Interviewer: The target is a bacterial macro domain protein: MPLHIKQQDITTLHVDAIVNAANTRLRMGGGVCGAIFRAADPFRLQEACDALAPISTGDAVATPGFNLPARYVIHTAGPIWRGGNANEEQLLRACYRHSLELAAARGCTSIAFPLISAGIYGYPKQEAFDVACDEIQQFLANSDMDVTLALYR

The starting binder is: GREELEDLAVFLRELAEEIIAGLFDEVEKAGKSEELFRIVLPIADKIEKIFEEQVEEVEEEMKKQ

In silico complex, binder last:
Amino acid sequence: MPLHIKQQDITTLHVDAIVNAANTRLRMGGGVCGAIFRAADPFRLQEACDALAPISTGDAVATPGFNLPARYVIHTAGPIWRGGNANEEQLLRACYRHSLELAAARGCTSIAFPLISAGIYGYPKQEAFDVACDEIQQFLANSDMDVTLALYR
Amino acid sequence: GREELEDLAVFLRELAEEIIAGLFDEVEKAGKSEELFRIVLPIADKIEKIFEEQVEEVEEEMKKQ
Repeated sequence: MPLHIKQQDITTLHVDAIVNAANTRLRMGGGVCGAIFRAADPFRLQEACDALAPISTGDAVATPGFNLPARYVIHTAGPIWRGGNANEEQLLRACYRHSLELAAARGCTSIAFPLISAGIYGYPKQEAFDVACDEIQQFLANSDMDVTLALYR
Repeated sequence: GREELEDLAVFLRELAEEIIAGLFDEVEKAGKSEELFRIVLPIADKIEKIFEEQVEEVEEEMKKQ
């Protein structure tokens, strides 16, 4: 299946899992993270996250979706951009790979990603998009999972 | 120079994260109030946007170095 690219709020998508662009402490944040916590049930989601925190940059963990249409939230901590020479690309690739592997292990047949690290974490947007597409397409070479990249203007 | 601007951009990103985490820590300490969360979330979003804009300006200055 091709990768789907949508200009849509990730919290409204009817998929098995949505991915949260998380921090390593799995704490509520602003932006996409805050929207996910609000839509899921901020305090129940925070309690579930606290049981799994902390994670390393590049790791992924799963919680229930609570009040989201999605069954799961997959939390992954992307790199903060430091200029491109601090292993940021490999860490970003790990976020996509580990999230996809985790979704597959949980029996998910559909998943939606934000553009990880491209907001305040500062990963250049075109490069972040290219990494996302490349890593997802590598996974889809051997999987029929339905993958959406949710770009929000 | 350029290295100083890179350090400033990283500092701004980390500072924003610390401030926002602190806001939500206070909501949790106040008993996980839904009313406080509704007030704090838009503030957190505005803080994130302000810092993102400043980081973009620092990065643009780096390109001139």

Every structure and binding outcome discussed here is a computational prediction, not a measurement.

Would glutamate 17 to tyrosine, in the binder's first helix, be a gain or a loss for binding?

Designer: A predicted loss. Glu17 lies against target Tyr121 and hydrogen-bonds to it. The tyrosine variant cannot be placed reliably on the target, so the cause is uncertain. The starting design remains the running best.

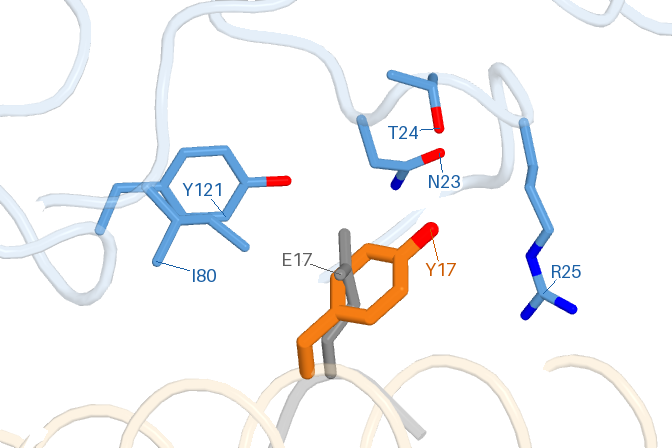
Glutamate 17 to tyrosine near target Asn23, Arg25 and Tyr121, with the old side chain gray, the new one orange and target residues blue. Only one of the repeated predictions is pictured each time, with dashes for its possible hydrogen bonds; the text goes by what most predictions agree on, which may be fewer bonds.

Interviewer: Is glutamate 59 to asparagine, in the second helix, expected to keep, gain or lose binding?

Designer: It is expected to gain. Glu59 only grazes target Trp81 and Gly122, whereas the shorter, neutral asparagine hydrogen-bonds to the Gly122 backbone, which may explain the improvement. Meanwhile, target Arg82 loses its salt bridge with binder Glu14 and meets binder Glu6. Asn59 is carried forward.

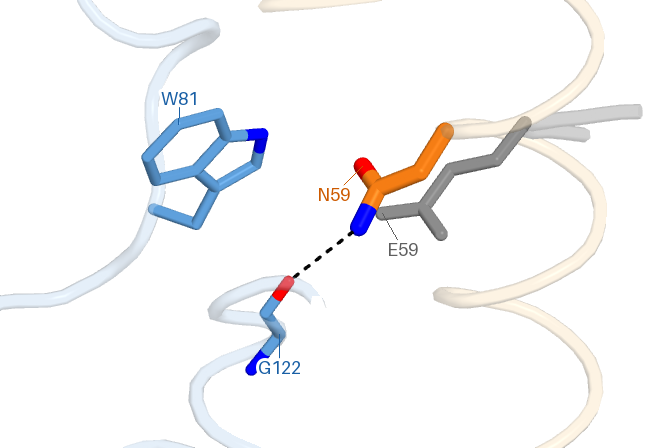
Glutamate 59 to asparagine, with target Trp81 and Gly122.

Interviewer: Suppose I claim that alanine 44 to leucine, in the same helix, beats the running best. Do you agree?

Designer: I disagree; it is predicted to bind far worse. Ala44 just brushes target Gly30, and with leucine no dependable binding arrangement emerges. There may be too little room for a larger side chain beside that target loop.

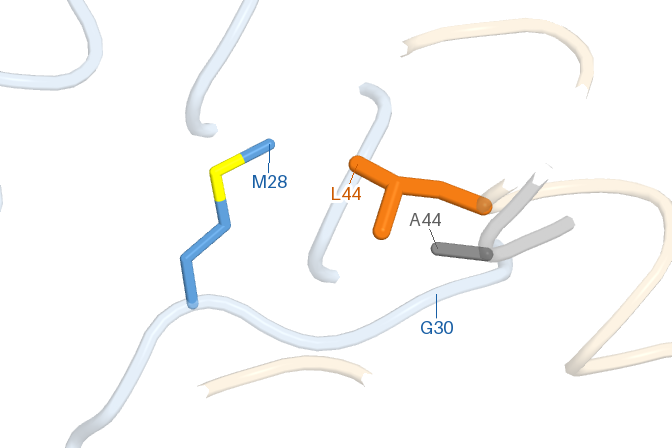
Alanine 44 to leucine, with target Met28 and Gly30.

Interviewer: Tell me whether arginine 38 to aspartate, in the binder's second helix, gains or loses affinity.

Designer: It gains predicted affinity. The binder's arginine makes no consistent contact, while aspartate rests against the target's own Arg38 and forms a salt bridge. Offering that positive helix residue an opposite charge probably accounts for the gain. Asp38 joins the running best.

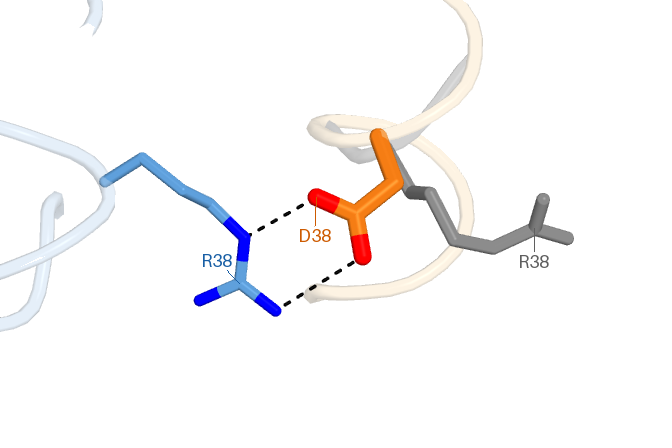
Binder arginine 38 to aspartate, with target Arg38.

Interviewer: Would aspartate 38 to lysine then be a gain or a loss?

Designer: A computed loss. Lysine gives up the packing and salt bridge with target Arg38, and binder Glu17 loses a bridge it now makes to target Arg25. Both positive residues fare worse than aspartate here, which suggests that charge matters. Asp38 stays.

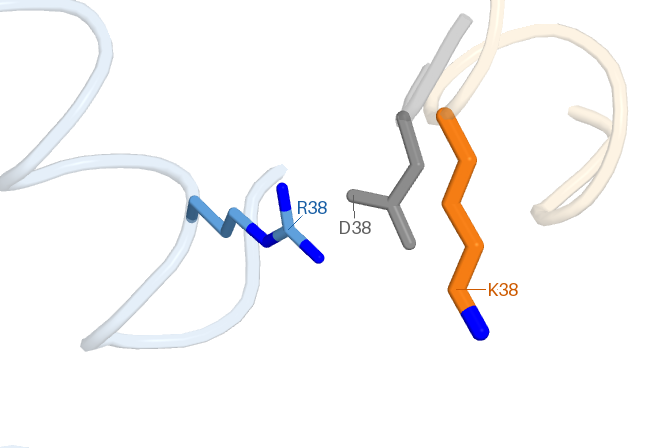
Binder aspartate 38 to lysine, with target Arg38.

Interviewer: Should phenylalanine 24 to tryptophan, in the first helix, keep, gain or lose binding?

Designer: It is predicted to keep it. Phe24 sits against target Met28 and Gly29. Tryptophan still meets Met28 and hydrogen-bonds to the Gly29 backbone, though binder Asp38 loses its packing on target Arg38. This loop seems to accept either aromatic ring, and Phe24 is retained.

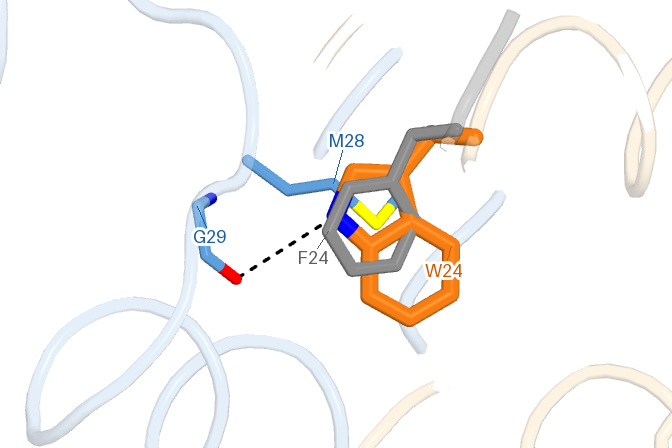
Phenylalanine 24 to tryptophan, with target Met28 and Gly29.

Interviewer: My claim is that lysine 32 to glycine, in the loop between the helices, makes a better binder. Agree or disagree?

Designer: Disagree; modelled binding is about equal. Removing the side chain loses most of this position's contact with target Phe43. Binder Glu28 picks up contact with that ring, perhaps compensating, while losing its salt bridge to target Arg27. Lys32 stays.

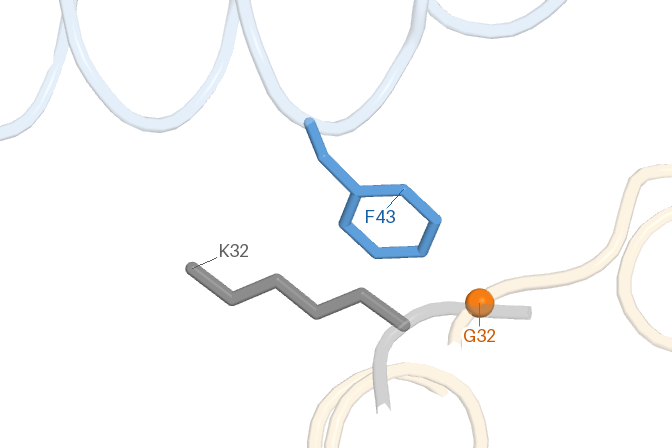
Lysine 32 to glycine, with target Phe43.

Interviewer: Does phenylalanine 37 to isoleucine, in the second helix, gain or lose affinity?

Designer: Neither; predicted affinity is essentially unchanged. Phe37 nestles among target Met28, Arg38, Pro42 and Phe43. Isoleucine no longer reaches Arg38 but covers the rest, so a smaller hydrophobic side chain appears sufficient. The running best keeps phenylalanine.

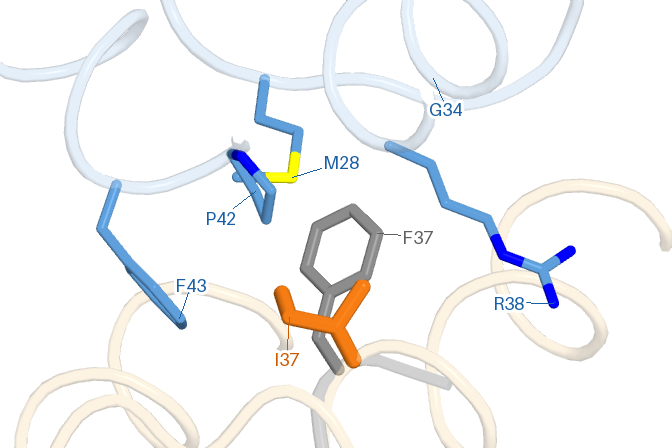
Phenylalanine 37 to isoleucine, with target Met28, Arg38, Pro42 and Phe43.

Interviewer: Would phenylalanine 37 to arginine be a gain or a loss?

Designer: A large predicted loss. Arginine holds on to target Phe43 alone, and binder Glu17, Phe24 and Asp38 also lose contacts. Since isoleucine is tolerated, the likely problem is placing a positive charge in a mostly hydrophobic patch beside target Arg38.

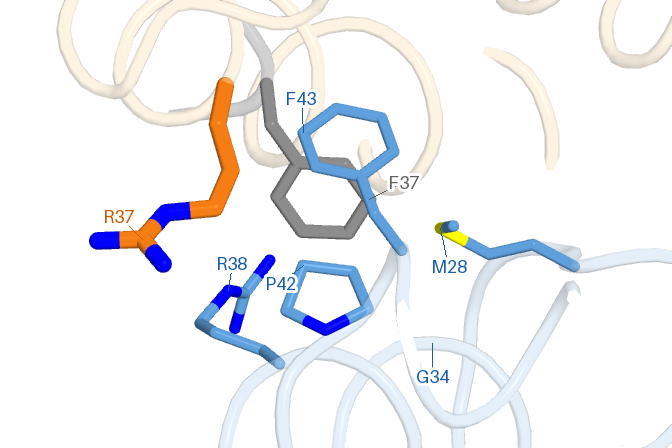
Phenylalanine 37 to arginine, with target Met28, Arg38, Pro42 and Phe43.

Interviewer: With Asp38 and Asn59 now present, is glutamate 17 to tyrosine expected to keep, gain or lose binding?

Designer: This time it is expected to keep it. Here Glu17 forms a salt bridge with target Arg25, and tyrosine replaces that with packing against target Asn23 and Arg25. The contrast with the first trial suggests that a substitution's effect depends on the surrounding sequence. Glu17 stays.

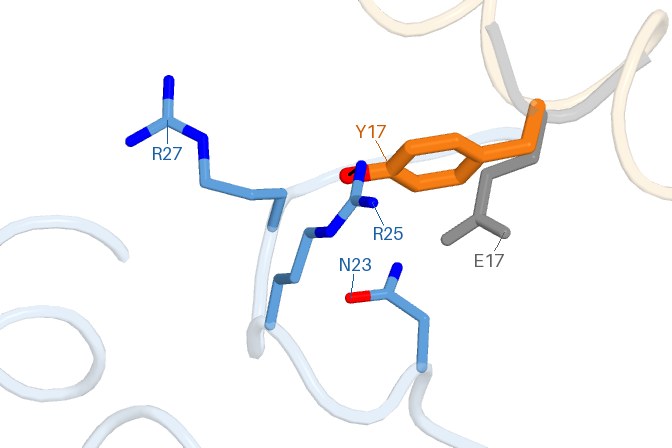
Glutamate 17 to tyrosine, with target Asn23, Arg25 and Arg27.

Interviewer: Suppose I say valine 10 to aspartate, in the first helix, improves on the running best. Do you agree?

Designer: No, the two are predicted to bind about equally. Valine leans on target Arg82, and aspartate forms a salt bridge with it instead, while binder Glu6 loses contact with that arginine. One interaction may simply replace the others. Val10 remains.

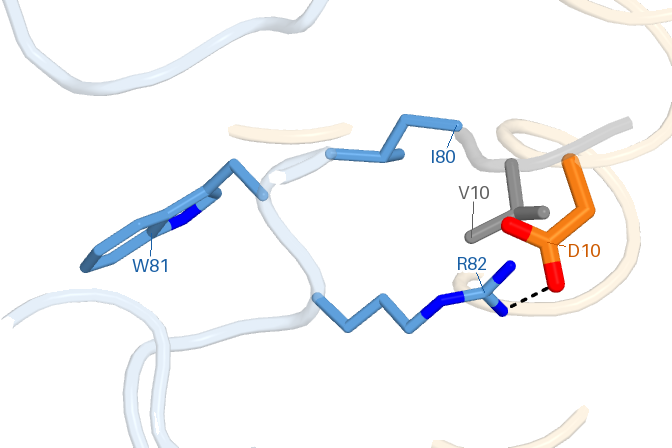
Valine 10 to aspartate, with target Ile80, Trp81 and Arg82.

Interviewer: Tell me whether asparagine 59 to valine gains or loses affinity.

Designer: Neither, as computed. Valine's side chain cannot hydrogen-bond to target Gly122, but it packs against target Trp81. Both neutral residues engage loops that the original glutamate hardly touches, so that particular hydrogen bond seems replaceable. Asn59 is kept.

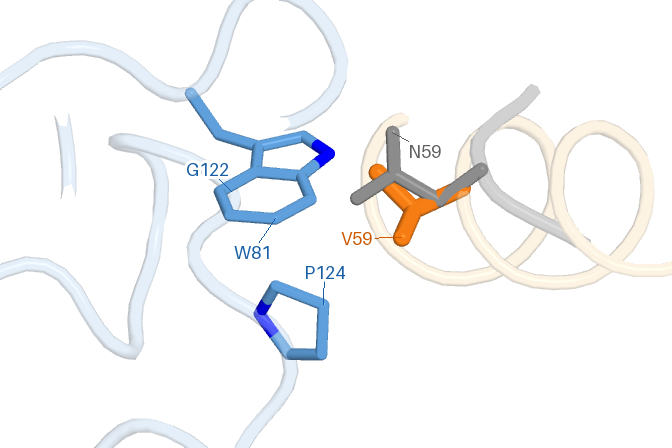
Asparagine 59 to valine, with target Trp81, Gly122 and Pro124.

Interviewer: Would lysine 32 to glutamate be a gain or a loss?

Designer: Neither one, by prediction. Both side chains lie against target Phe43 despite their opposite charges. Together with the glycine trial, this suggests that the loop position demands little in charge or size. Lys32 stays.

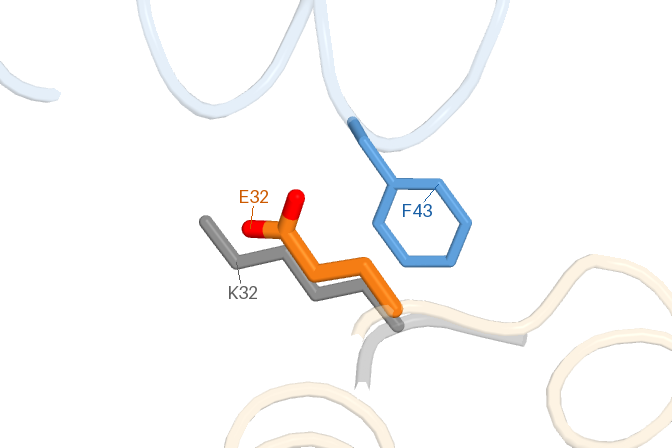
Lysine 32 to glutamate, with target Phe43.

Interviewer: Is arginine 13 to valine, in the first helix, likely to keep, gain or lose binding?

Designer: It is predicted to gain, by a large margin. Arg13 packs against target Ile80, Ile120 and Tyr121 and hydrogen-bonds to that tyrosine. Valine keeps the packing without the bond, and binder Val10 now reaches Ile80 too. A compact nonpolar side chain probably suits this hydrophobic surface better than a long charged one, which is costly to pull out of water. The gain comes despite binder Glu17 losing its bridge to target Arg25, and binder Phe24 its contact with target Gly29. Val13 is carried forward.

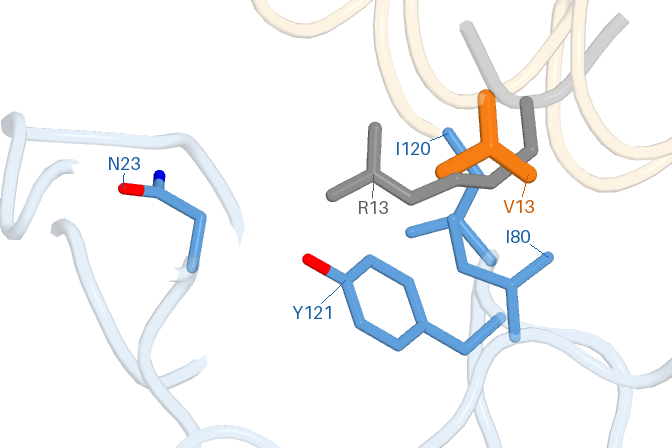
Arginine 13 to valine, with target Ile80, Ile120 and Tyr121.

Interviewer: I claim that arginine 2 to lysine, at the start of the first helix, binds better. Agree or disagree?

Designer: Disagree; predicted binding is about equal. Arg2 hydrogen-bonds to the backbone of target Gly83, whereas lysine merely skims target Asn85. That bond apparently contributes little. Arg2 remains.

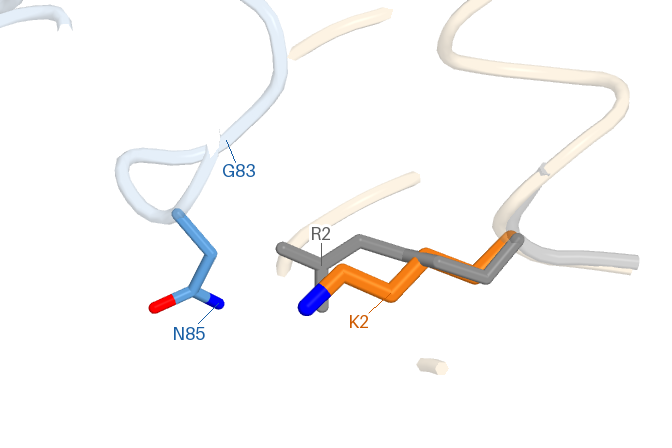
Arginine 2 to lysine, with target Gly83 and Asn85.

Interviewer: Does glutamate 18 to aspartate, also in the first helix, gain or lose affinity?

Designer: Neither; modelled affinity holds about level. Glu18 scarcely meets target Arg25, while the shorter aspartate forms a salt bridge with it. The contacts do not explain why this brings no benefit. Glu18 stays.

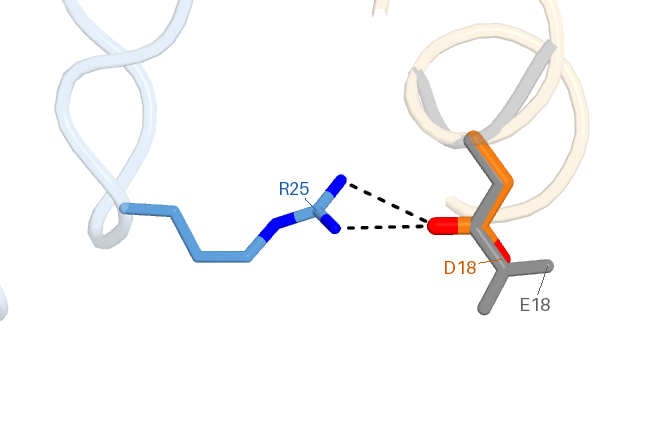
Glutamate 18 to aspartate, with target Arg25.

Interviewer: Would aspartate 25 to leucine, further along that helix, be a gain or a loss?

Designer: Neither is predicted. Leucine trades a salt bridge with target Arg27 for packing against it, and binder Glu28 comes close to the like charge of target Asp50. Arginine offers a hydrocarbon stretch as well as a charged tip, which may let it accept either partner. Asp25 is retained.

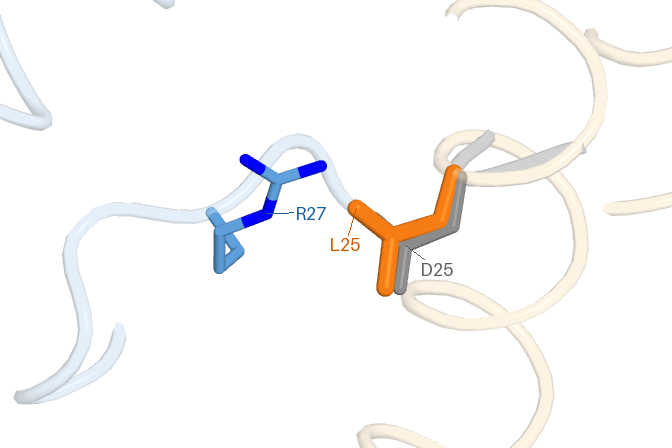
Aspartate 25 to leucine, with target Arg27.

Interviewer: Which design is best overall?

Designer: The one combining glutamate 59 to asparagine, arginine 38 to aspartate and arginine 13 to valine. It is predicted to bind far better than the start, with a confidently modelled interface. Its sequence is: GREELEDLAVFLVELAEEIIAGLFDEVEKAGKSEELFDIVLPIADKIEKIFEEQVEEVNEEMKKQ

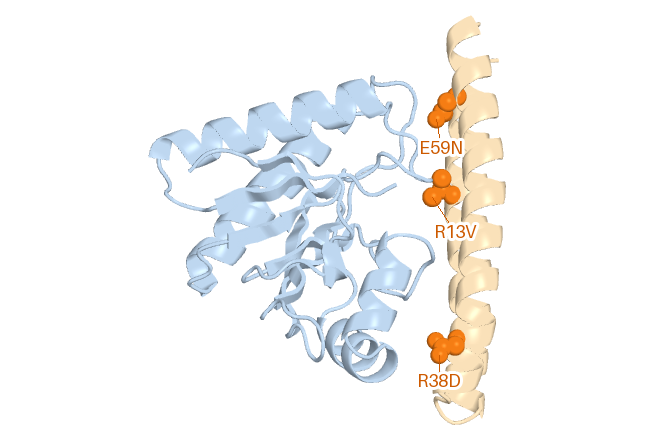
The whole final complex, with the target pale blue, the binder pale orange and side chains that differ from the start as orange spheres.

Interviewer: What does this target want from a binder?

Designer: The predictions favor hydrophobic side chains at two patches: compact Val13, beside Val10, against target Ile80, Ile120 and Tyr121, and phenylalanine or isoleucine at binder position 37 against target Met28, Pro42 and Phe43. They also favor aspartate at position 38 opposite target Arg38, and neutral asparagine or valine at 59 near target Trp81 and Gly122.

Along the target's glycine-rich loop, either tested aromatic serves at binder position 24, small alanine is preferred at 44, and binder Asp45 and Glu48 hydrogen-bond to the backbone, though no trial tests those two. Binder positions 2, 10, 18, 25 and 32 tolerate the substitutions tried, and glutamate is the safer choice at 17.

The predictions argue against arginine at 13 or 37, positive charge at 38 and leucine's bulk at 44, and they suggest that an added salt bridge or hydrogen bond does not guarantee a gain.